# Mutating a nanobody against a DUF1659 protein

The target is a DUF1659 domain-containing protein from Tepidibacter.

Target sequence: MAVVKIPKESLIKLTFSLGLDEHGKEILRKKSLSHVKNDATDDNIYYVAKGISGLQQHTLMDVVRQDNSSLSE

Starting nanobody binder, numbered sequentially: QVQLVESGGGLVQPGGRLRLSCAASGFTSSINLMQWYRQSPGTERELVAAILLGVDWTDYGDSVKGRFTISRDNAKTTVYLEMNSLKPEDTATYYCSAIQRPRQYWGRGTQVTVSS

Folding the sequences together gives this model.
């Protein structure tokens, strides 16, 4: 029996800067988007993250896409 | 083409409630950022609320937090704005908006008037 790879929903991890603290250090906020359909393109995900950044007036520092798959026979 | 059709606006007394709807079609992306904006004559458009279609995420403008709720019907790509505890300063034309790169799309707007 050949092993079959079955794509699962993705998790997107976002990091925003809320600005600087009193010492000039970045204040970071992390957020996750769960249950992202596996057919979402990297471009779609990134542009959505940029849109969120603009609406909240926070700087987008990082976007991580975590893809998951199950393996079975 | 993305198309957006708002409905549900009207005249209401202070303290009242309204529910706005935005029926959307024409998206080619799996995740879509949709928004409600409002504008009174002589002012710039103000973000009211935002929601992602395809994942759970919402945000609100400071002036409406706790009074307005944005929601969606994923089966029909319809977004709702439940407006409670309405105040005269909420009087504006409310616009549904969606971003599908490189464009931002707008509905025609629906008027909300809060007056005693």
């Amino acid at each position: 029996m050949a092993v079959v790879k079955i794509p699962k929903e993705s998790l997107i991890k976002l990091t925003f800067s809320l600005g600087l603290d009193e010492h000039g250090k970045e204040i970071l906020r992390k957020k996750s988007l769960s249950h992202v359909k596996n057919d979402a393109t990297d471009d779609n995900i990134y542009y959505v993250a940029k849109g969120i950044s603009g609406l909240q007036q926070h700087t987008l520092m990082d976007v991580v896409r975590q893809d998951n798959s199950s393996l079975s026979e | 083409q993305v198309q957006l059709v708002e409905s549900g606006g009207g005249l209401v007394q202070p303290g009242g409630r309204l529910r706005l709807s935005c029926a959307a079609s024409g998206f080619t992306s799996s995740i879509n950022l949709m928004q409600w904006y409002r504008q009174s004559p002589g002012t710039e458009r103000e973000l009211v609320a935002a929601i992602l279609l395809g994942v759970d995420w919402t945000d609100y403008g400071d002036s409406v937090k706790g009074r307005f709720t944005i929601s969606r019907d994923n089966a029909k790509t319809t977004v709702y704005l439940e407006m409670n505890s309405l105040k005269p300063e909420d009087t504006a034309t409310y616009y549904c908006s969606a971003i599908q790169r490189p464009r931002q799309y707008w509905g025609r707007g629906t008027q909300v008037t809060v007056s005693s």

All structures and binding outcomes here are computed, and none has been checked by experiment.

## 1. L52->A

With L52->A in CDR2, predicted affinity falls sharply from that of the starting design, our reference. The leucine rests against target L33, on a strand, and V48, on a helix. Alanine is probably too short to bridge them, and the mutant cannot be placed reliably.

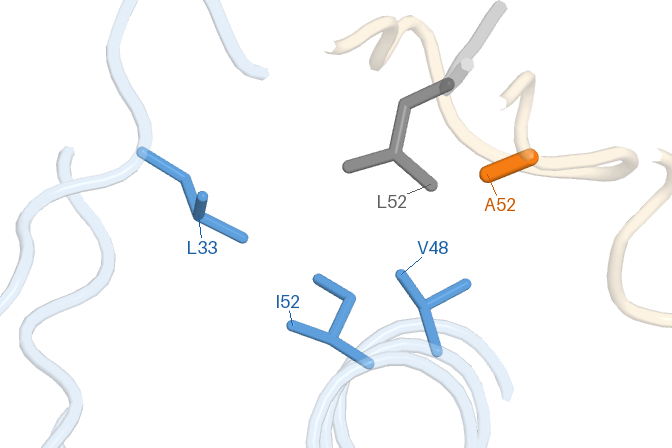
L52->A beside target L33, V48 and I52, with the old side chain in gray, the new one in orange and target residues in blue. These views use one predicted model apiece and draw its polar contacts as dashes; the description keeps to bonds found in a majority of the models.

## 2. R101->S

The CDR3 mutation R101->S is predicted to weaken binding. Arginine forms a salt bridge with target D43 and lies against Y47. Serine touches both and hydrogen-bonds to target N44 through the backbone, but cannot pair charges. CDR1 contacts also shift, with binder I31 losing target V48.

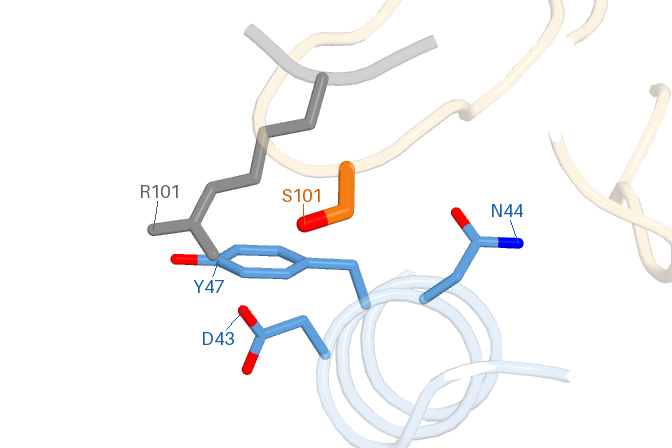
R101->S with target D43, N44 and Y47.

## 3. S29->P

Computed binding drops steeply with S29->P in CDR1. The serine only grazes target N44, yet the mutant has no dependable binding position. Proline's rigid ring may distort the loop that presents binder S30 and I31.

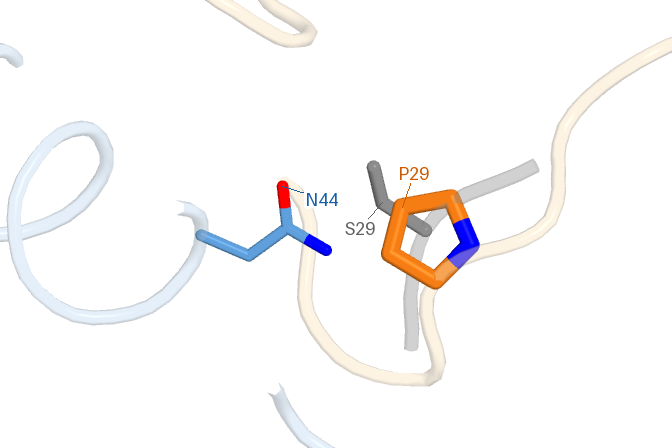
S29->P near target N44.

## 4. S30->D

S30->D, also in CDR1, greatly reduces predicted binding. The serine hydrogen-bonds to target D39, touches A40 and makes a backbone hydrogen bond with N44. No convincing complex emerges with aspartate, whose negative charge plausibly repels target D39.

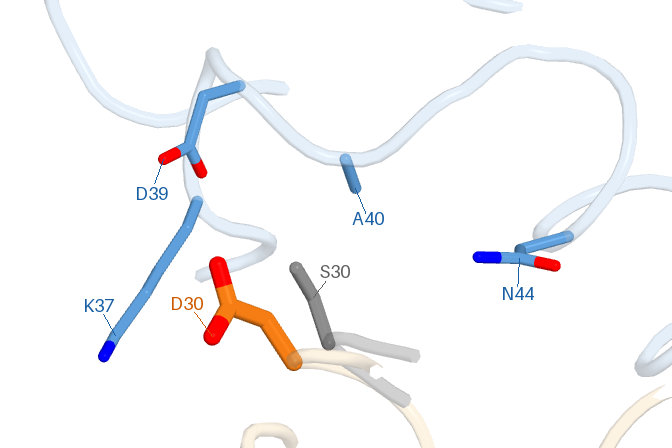
S30->D with target K37, D39, A40 and N44.

## 5. I31->F

Predicted affinity decreases markedly for I31->F in CDR1. Isoleucine nestles among target V36, A40 and V48, with a backbone hydrogen bond to N44. Phenylalanine keeps all this and reaches target L33 and I45 too, but binder S30 loses its A40 contact and backbone bond to N44. The ring may be too bulky to fit without displacing the loop.

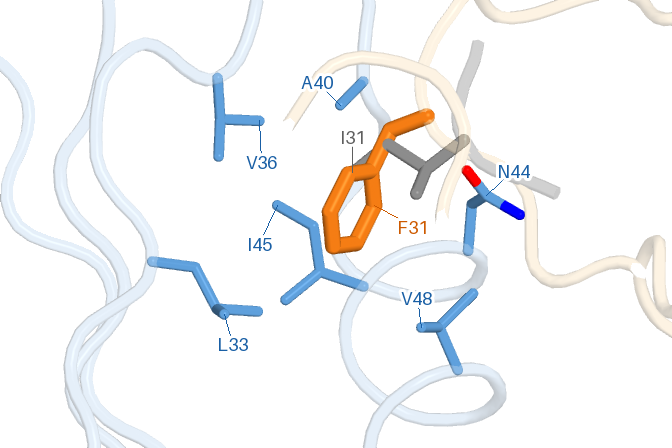
I31->F among target L33, V36, A40, N44, I45 and V48.

## 6. W57->N

In CDR2, W57->N is predicted to weaken binding severely. Tryptophan covers the hydrophobic target residues L33 and I52. Small, polar asparagine likely leaves them exposed, and the mutant's placement becomes uncertain.

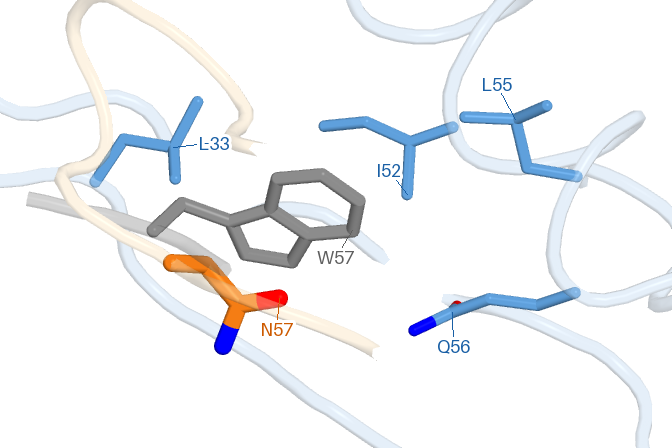
W57->N, laid onto the reference pose, with target L33, I52, L55 and Q56.

## 7. L33->N

Computed binding goes far down with the binder's L33->N. This CDR1 leucine sits against G51 and L55 of the target helix, where glycine leaves room for a close approach. Asparagine is similar in size but polar, probably a poor match for this surface, and no reliable complex is found.

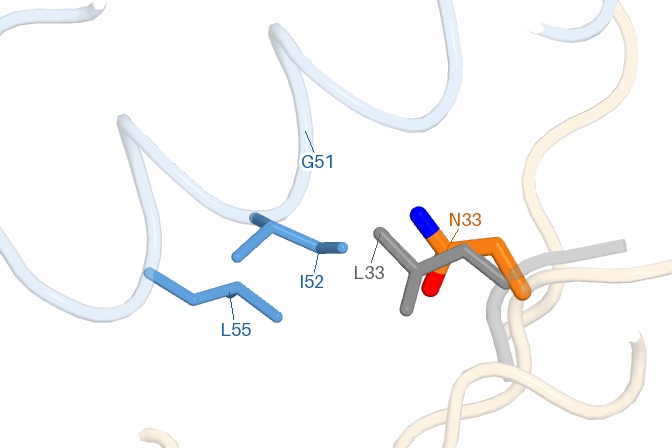
Binder L33->N, laid onto the reference pose, with target G51, I52 and L55.

## 8. L52->I

Predicted binding is reduced by L52->I. Isoleucine keeps the contacts with target L33 and V48 and adds target I52, but binder S30 and I31 both lose target A40. Branching closer to the backbone may alter how the nanobody seats, so shape seems to matter alongside hydrophobicity.

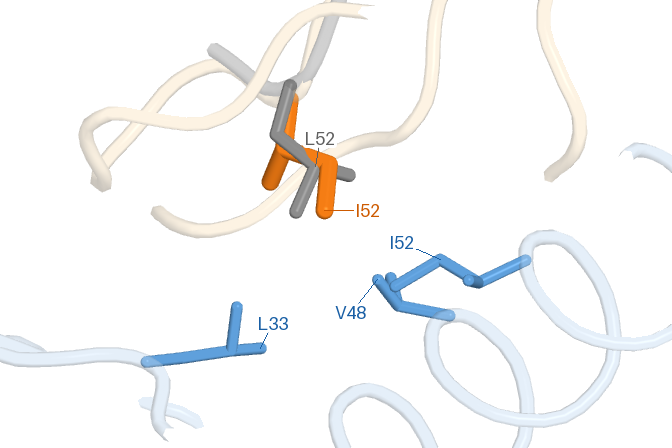
Binder L52->I with target L33, V48 and I52.

## 9. W57->Y

W57->Y brings a large fall in predicted affinity. Tyrosine still meets target L33 and I52 and also touches K31. In CDR1, binder S29 engages target N44, while S30 loses its backbone bond there and both S30 and I31 leave target A40. As with asparagine, a smaller, more polar side chain seems unable to replace tryptophan's broad face.

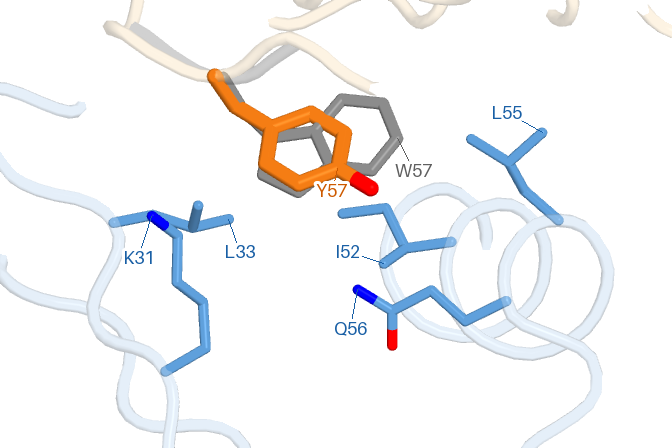
W57->Y with target K31, L33, I52, L55 and Q56.

## 10. G54->R

The CDR2 mutation G54->R lowers computed binding drastically. Glycine just brushes H35 in a target loop, and the arginine mutant has no trustworthy pose. The nanobody may need glycine's small size or backbone freedom here.

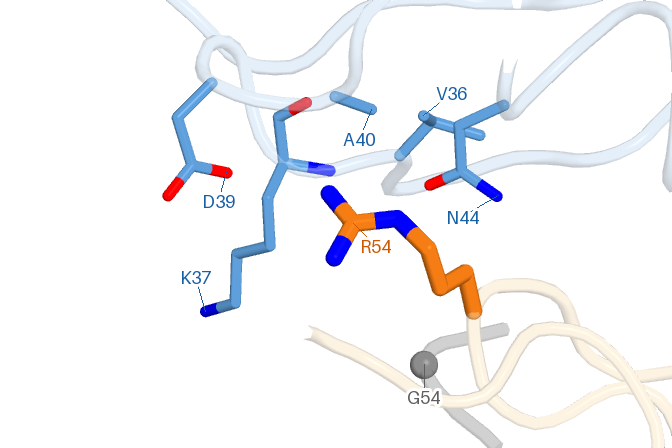
G54->R, laid onto the reference pose, with target V36, K37, D39, A40 and N44.

## 11. L52->Q

Predicted affinity decreases sharply with L52->Q. Glutamine would put a polar amide where leucine meets target L33 and V48, and the complex is no longer modelled with confidence. Together, the substitutions here suggest a need for leucine's size, shape and nonpolar character.

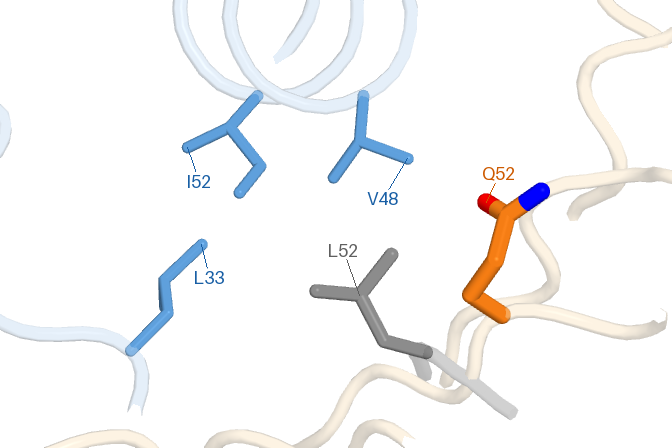
L52->Q with target L33, V48 and I52.

## 12. D56->E

For D56->E in CDR2, predicted binding is improved. Aspartate has no lasting contact with the target, and the longer glutamate, with the same charge, only skims target L33. So faint a contact does not explain the gain. This mutant becomes the reference.

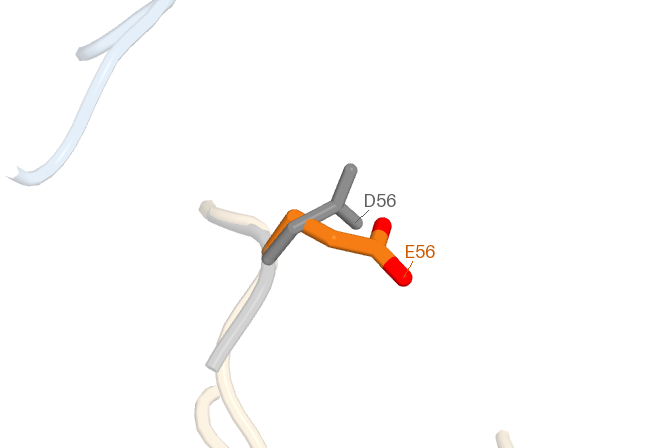
D56->E, with no target residue close enough to draw.

## 13. V55->I

Predicted affinity falls when V55->I is added to CDR2. In this reference, valine touches target V36, while isoleucine touches both V36 and target L33. The added contact does not account for the loss, though the extra carbon may fit awkwardly.

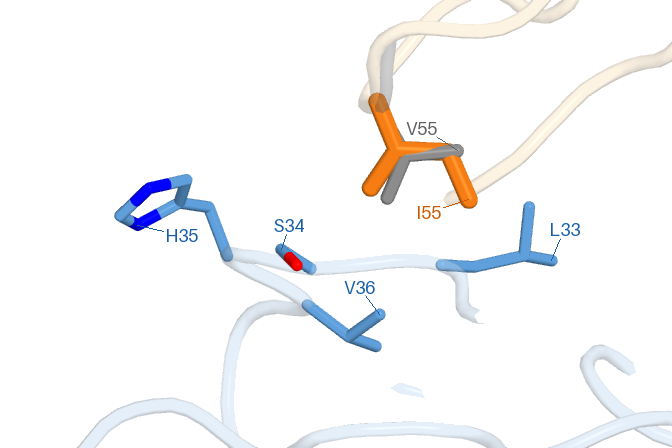
V55->I with target L33, S34, H35 and V36.

## 14. G54->T

G54->T is predicted to weaken binding greatly. Threonine, like glycine, hardly meets target H35, but CDR1 contacts rearrange: binder S30 and I31 lose their backbone hydrogen bonds to target N44, while S29 gains a hydrogen bond to it. Taken with the arginine result, this suggests that glycine supports a loop shape that seats the nanobody.

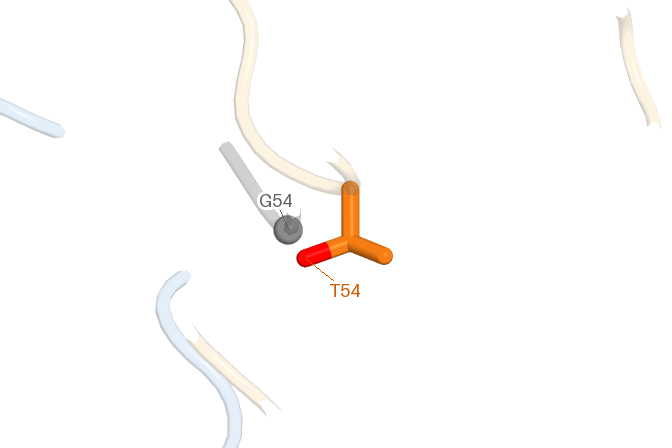
G54->T, with no target residue close enough to draw.

## 15. R101->K

Predicted binding is essentially unchanged by R101->K, so the reference keeps arginine. Here arginine lies against target Y47 without a steady salt bridge to D43. Lysine preserves the Y47 contact and adds a hydrogen bond to it. Unlike serine, both offer length and positive charge, which may be what this position needs.

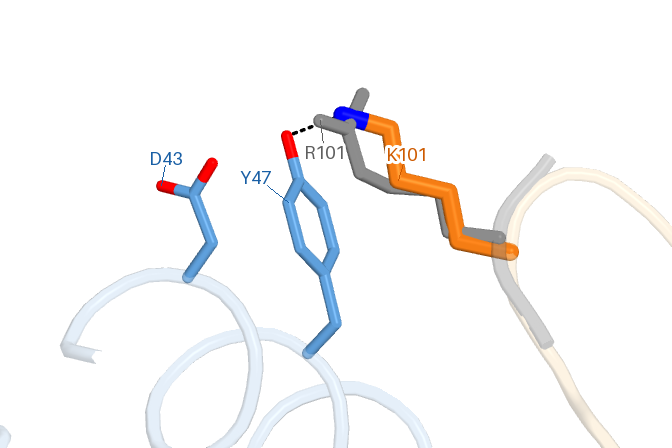
R101->K with target D43 and Y47.

## 16. I31->Y

Computed binding goes down heavily with I31->Y. Isoleucine's fit among target V36, A40 and V48 gives way to an uncertain complex. As with phenylalanine, the ring is probably too large, and tyrosine also brings a hydroxyl into a nonpolar site.

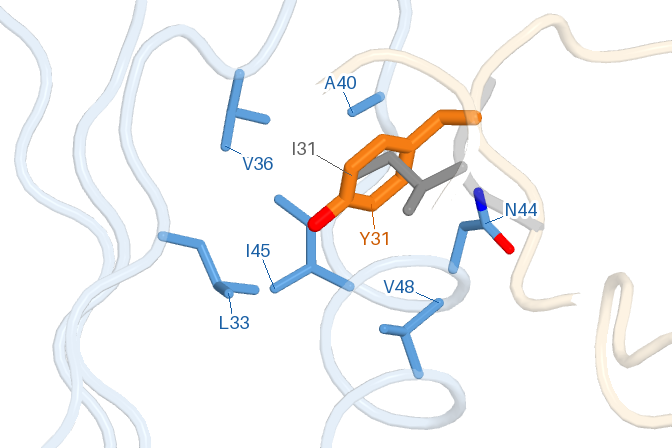
I31->Y among target L33, V36, A40, N44, I45 and V48.

## 17. P102->A

Predicted affinity increases with P102->A in CDR3. Neither residue contacts the target steadily, so the effect is probably indirect, perhaps through a less constrained loop. Binder S30 gains a hydrogen bond to target N44 and binder L33 reaches target I52, while S30 loses target A40 and framework L47 loses target L55. The reference now carries D56->E/P102->A.

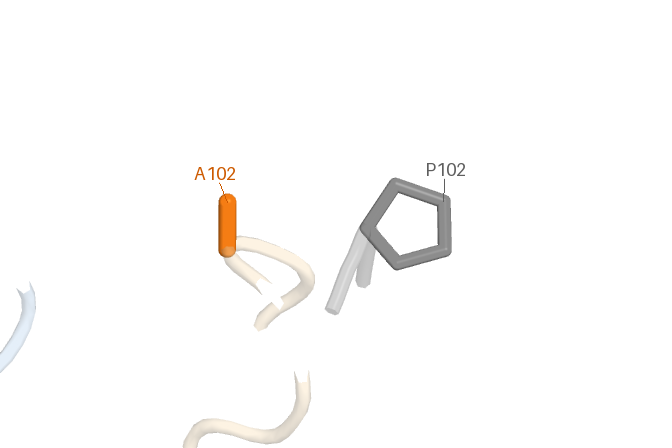
P102->A, with the old binder laid onto the new pose and no target residue close enough to draw.

## 18. V55->I

On this new background, V55->I again reduces predicted binding. Valine and isoleucine both touch target L33 and V36, so the contacts do not explain the difference. The repeated result suggests that the smaller side chain fits better.

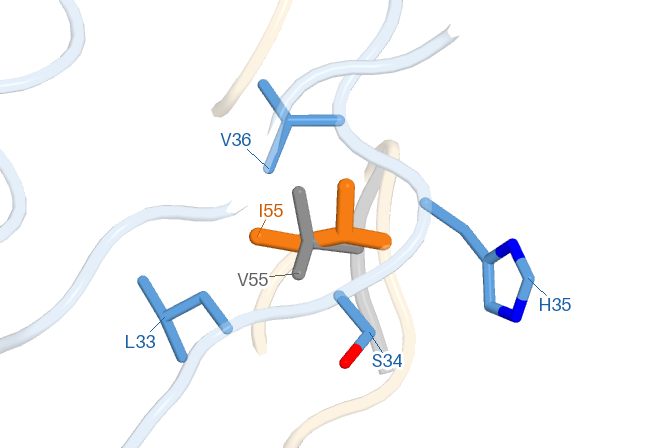
V55->I in the updated reference, with target L33, S34, H35 and V36.

## The best design

The best design carries D56->E/P102->A. Its predicted binding is far better than the starting design's, and its interface is modelled with confidence.

Final sequence: QVQLVESGGGLVQPGGRLRLSCAASGFTSSINLMQWYRQSPGTERELVAAILLGVEWTDYGDSVKGRFTISRDNAKTTVYLEMNSLKPEDTATYYCSAIQRARQYWGRGTQVTVSS

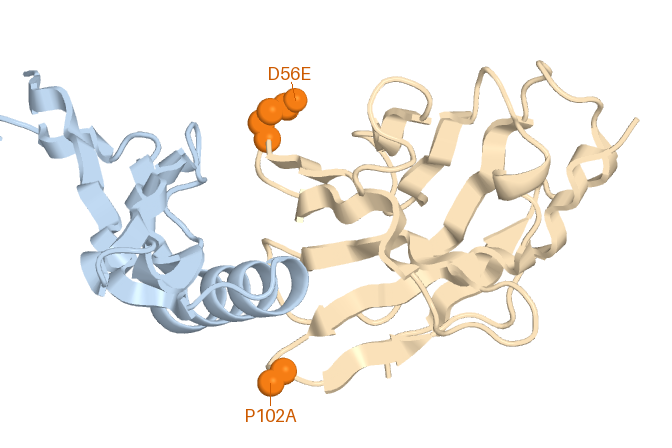
The final complex, with the target in pale blue, the binder in pale orange and side chains that differ from the start as orange spheres.

## What this target wants from a binder

The predictions favor closely fitted nonpolar side chains over the target's hydrophobic patch. Binder I31 meets target A40 and V48, and binder L33 covers target G51, I52 and L55. From CDR2, leucine at 52, valine at 55 and tryptophan at 57 converge on target L33, also reaching target V48, V36 and I52, respectively. Binder Q35 and I99 add contact with target L55, though neither was varied.

Polar contacts border this patch. The predictions favor serine at binder position 30, where it and the I31 backbone hydrogen-bond to target N44, and a long, positive side chain at 101, near target D43 and Y47. Binder D59, also untested, hydrogen-bonds to target Q56. Glutamate at binder position 56 and alanine at 102 are favored despite little or no direct contact.

In the binder, the predictions argue against aromatic rings at 31, polar replacements at 33, 52 or 57, alanine at 52, and isoleucine at 52 or 55. They also disfavor proline at 29, aspartate at 30, serine at 101 and replacing glycine at 54. Several mutants touch additional target residues yet are predicted to bind less well, so fit appears to matter more than reach.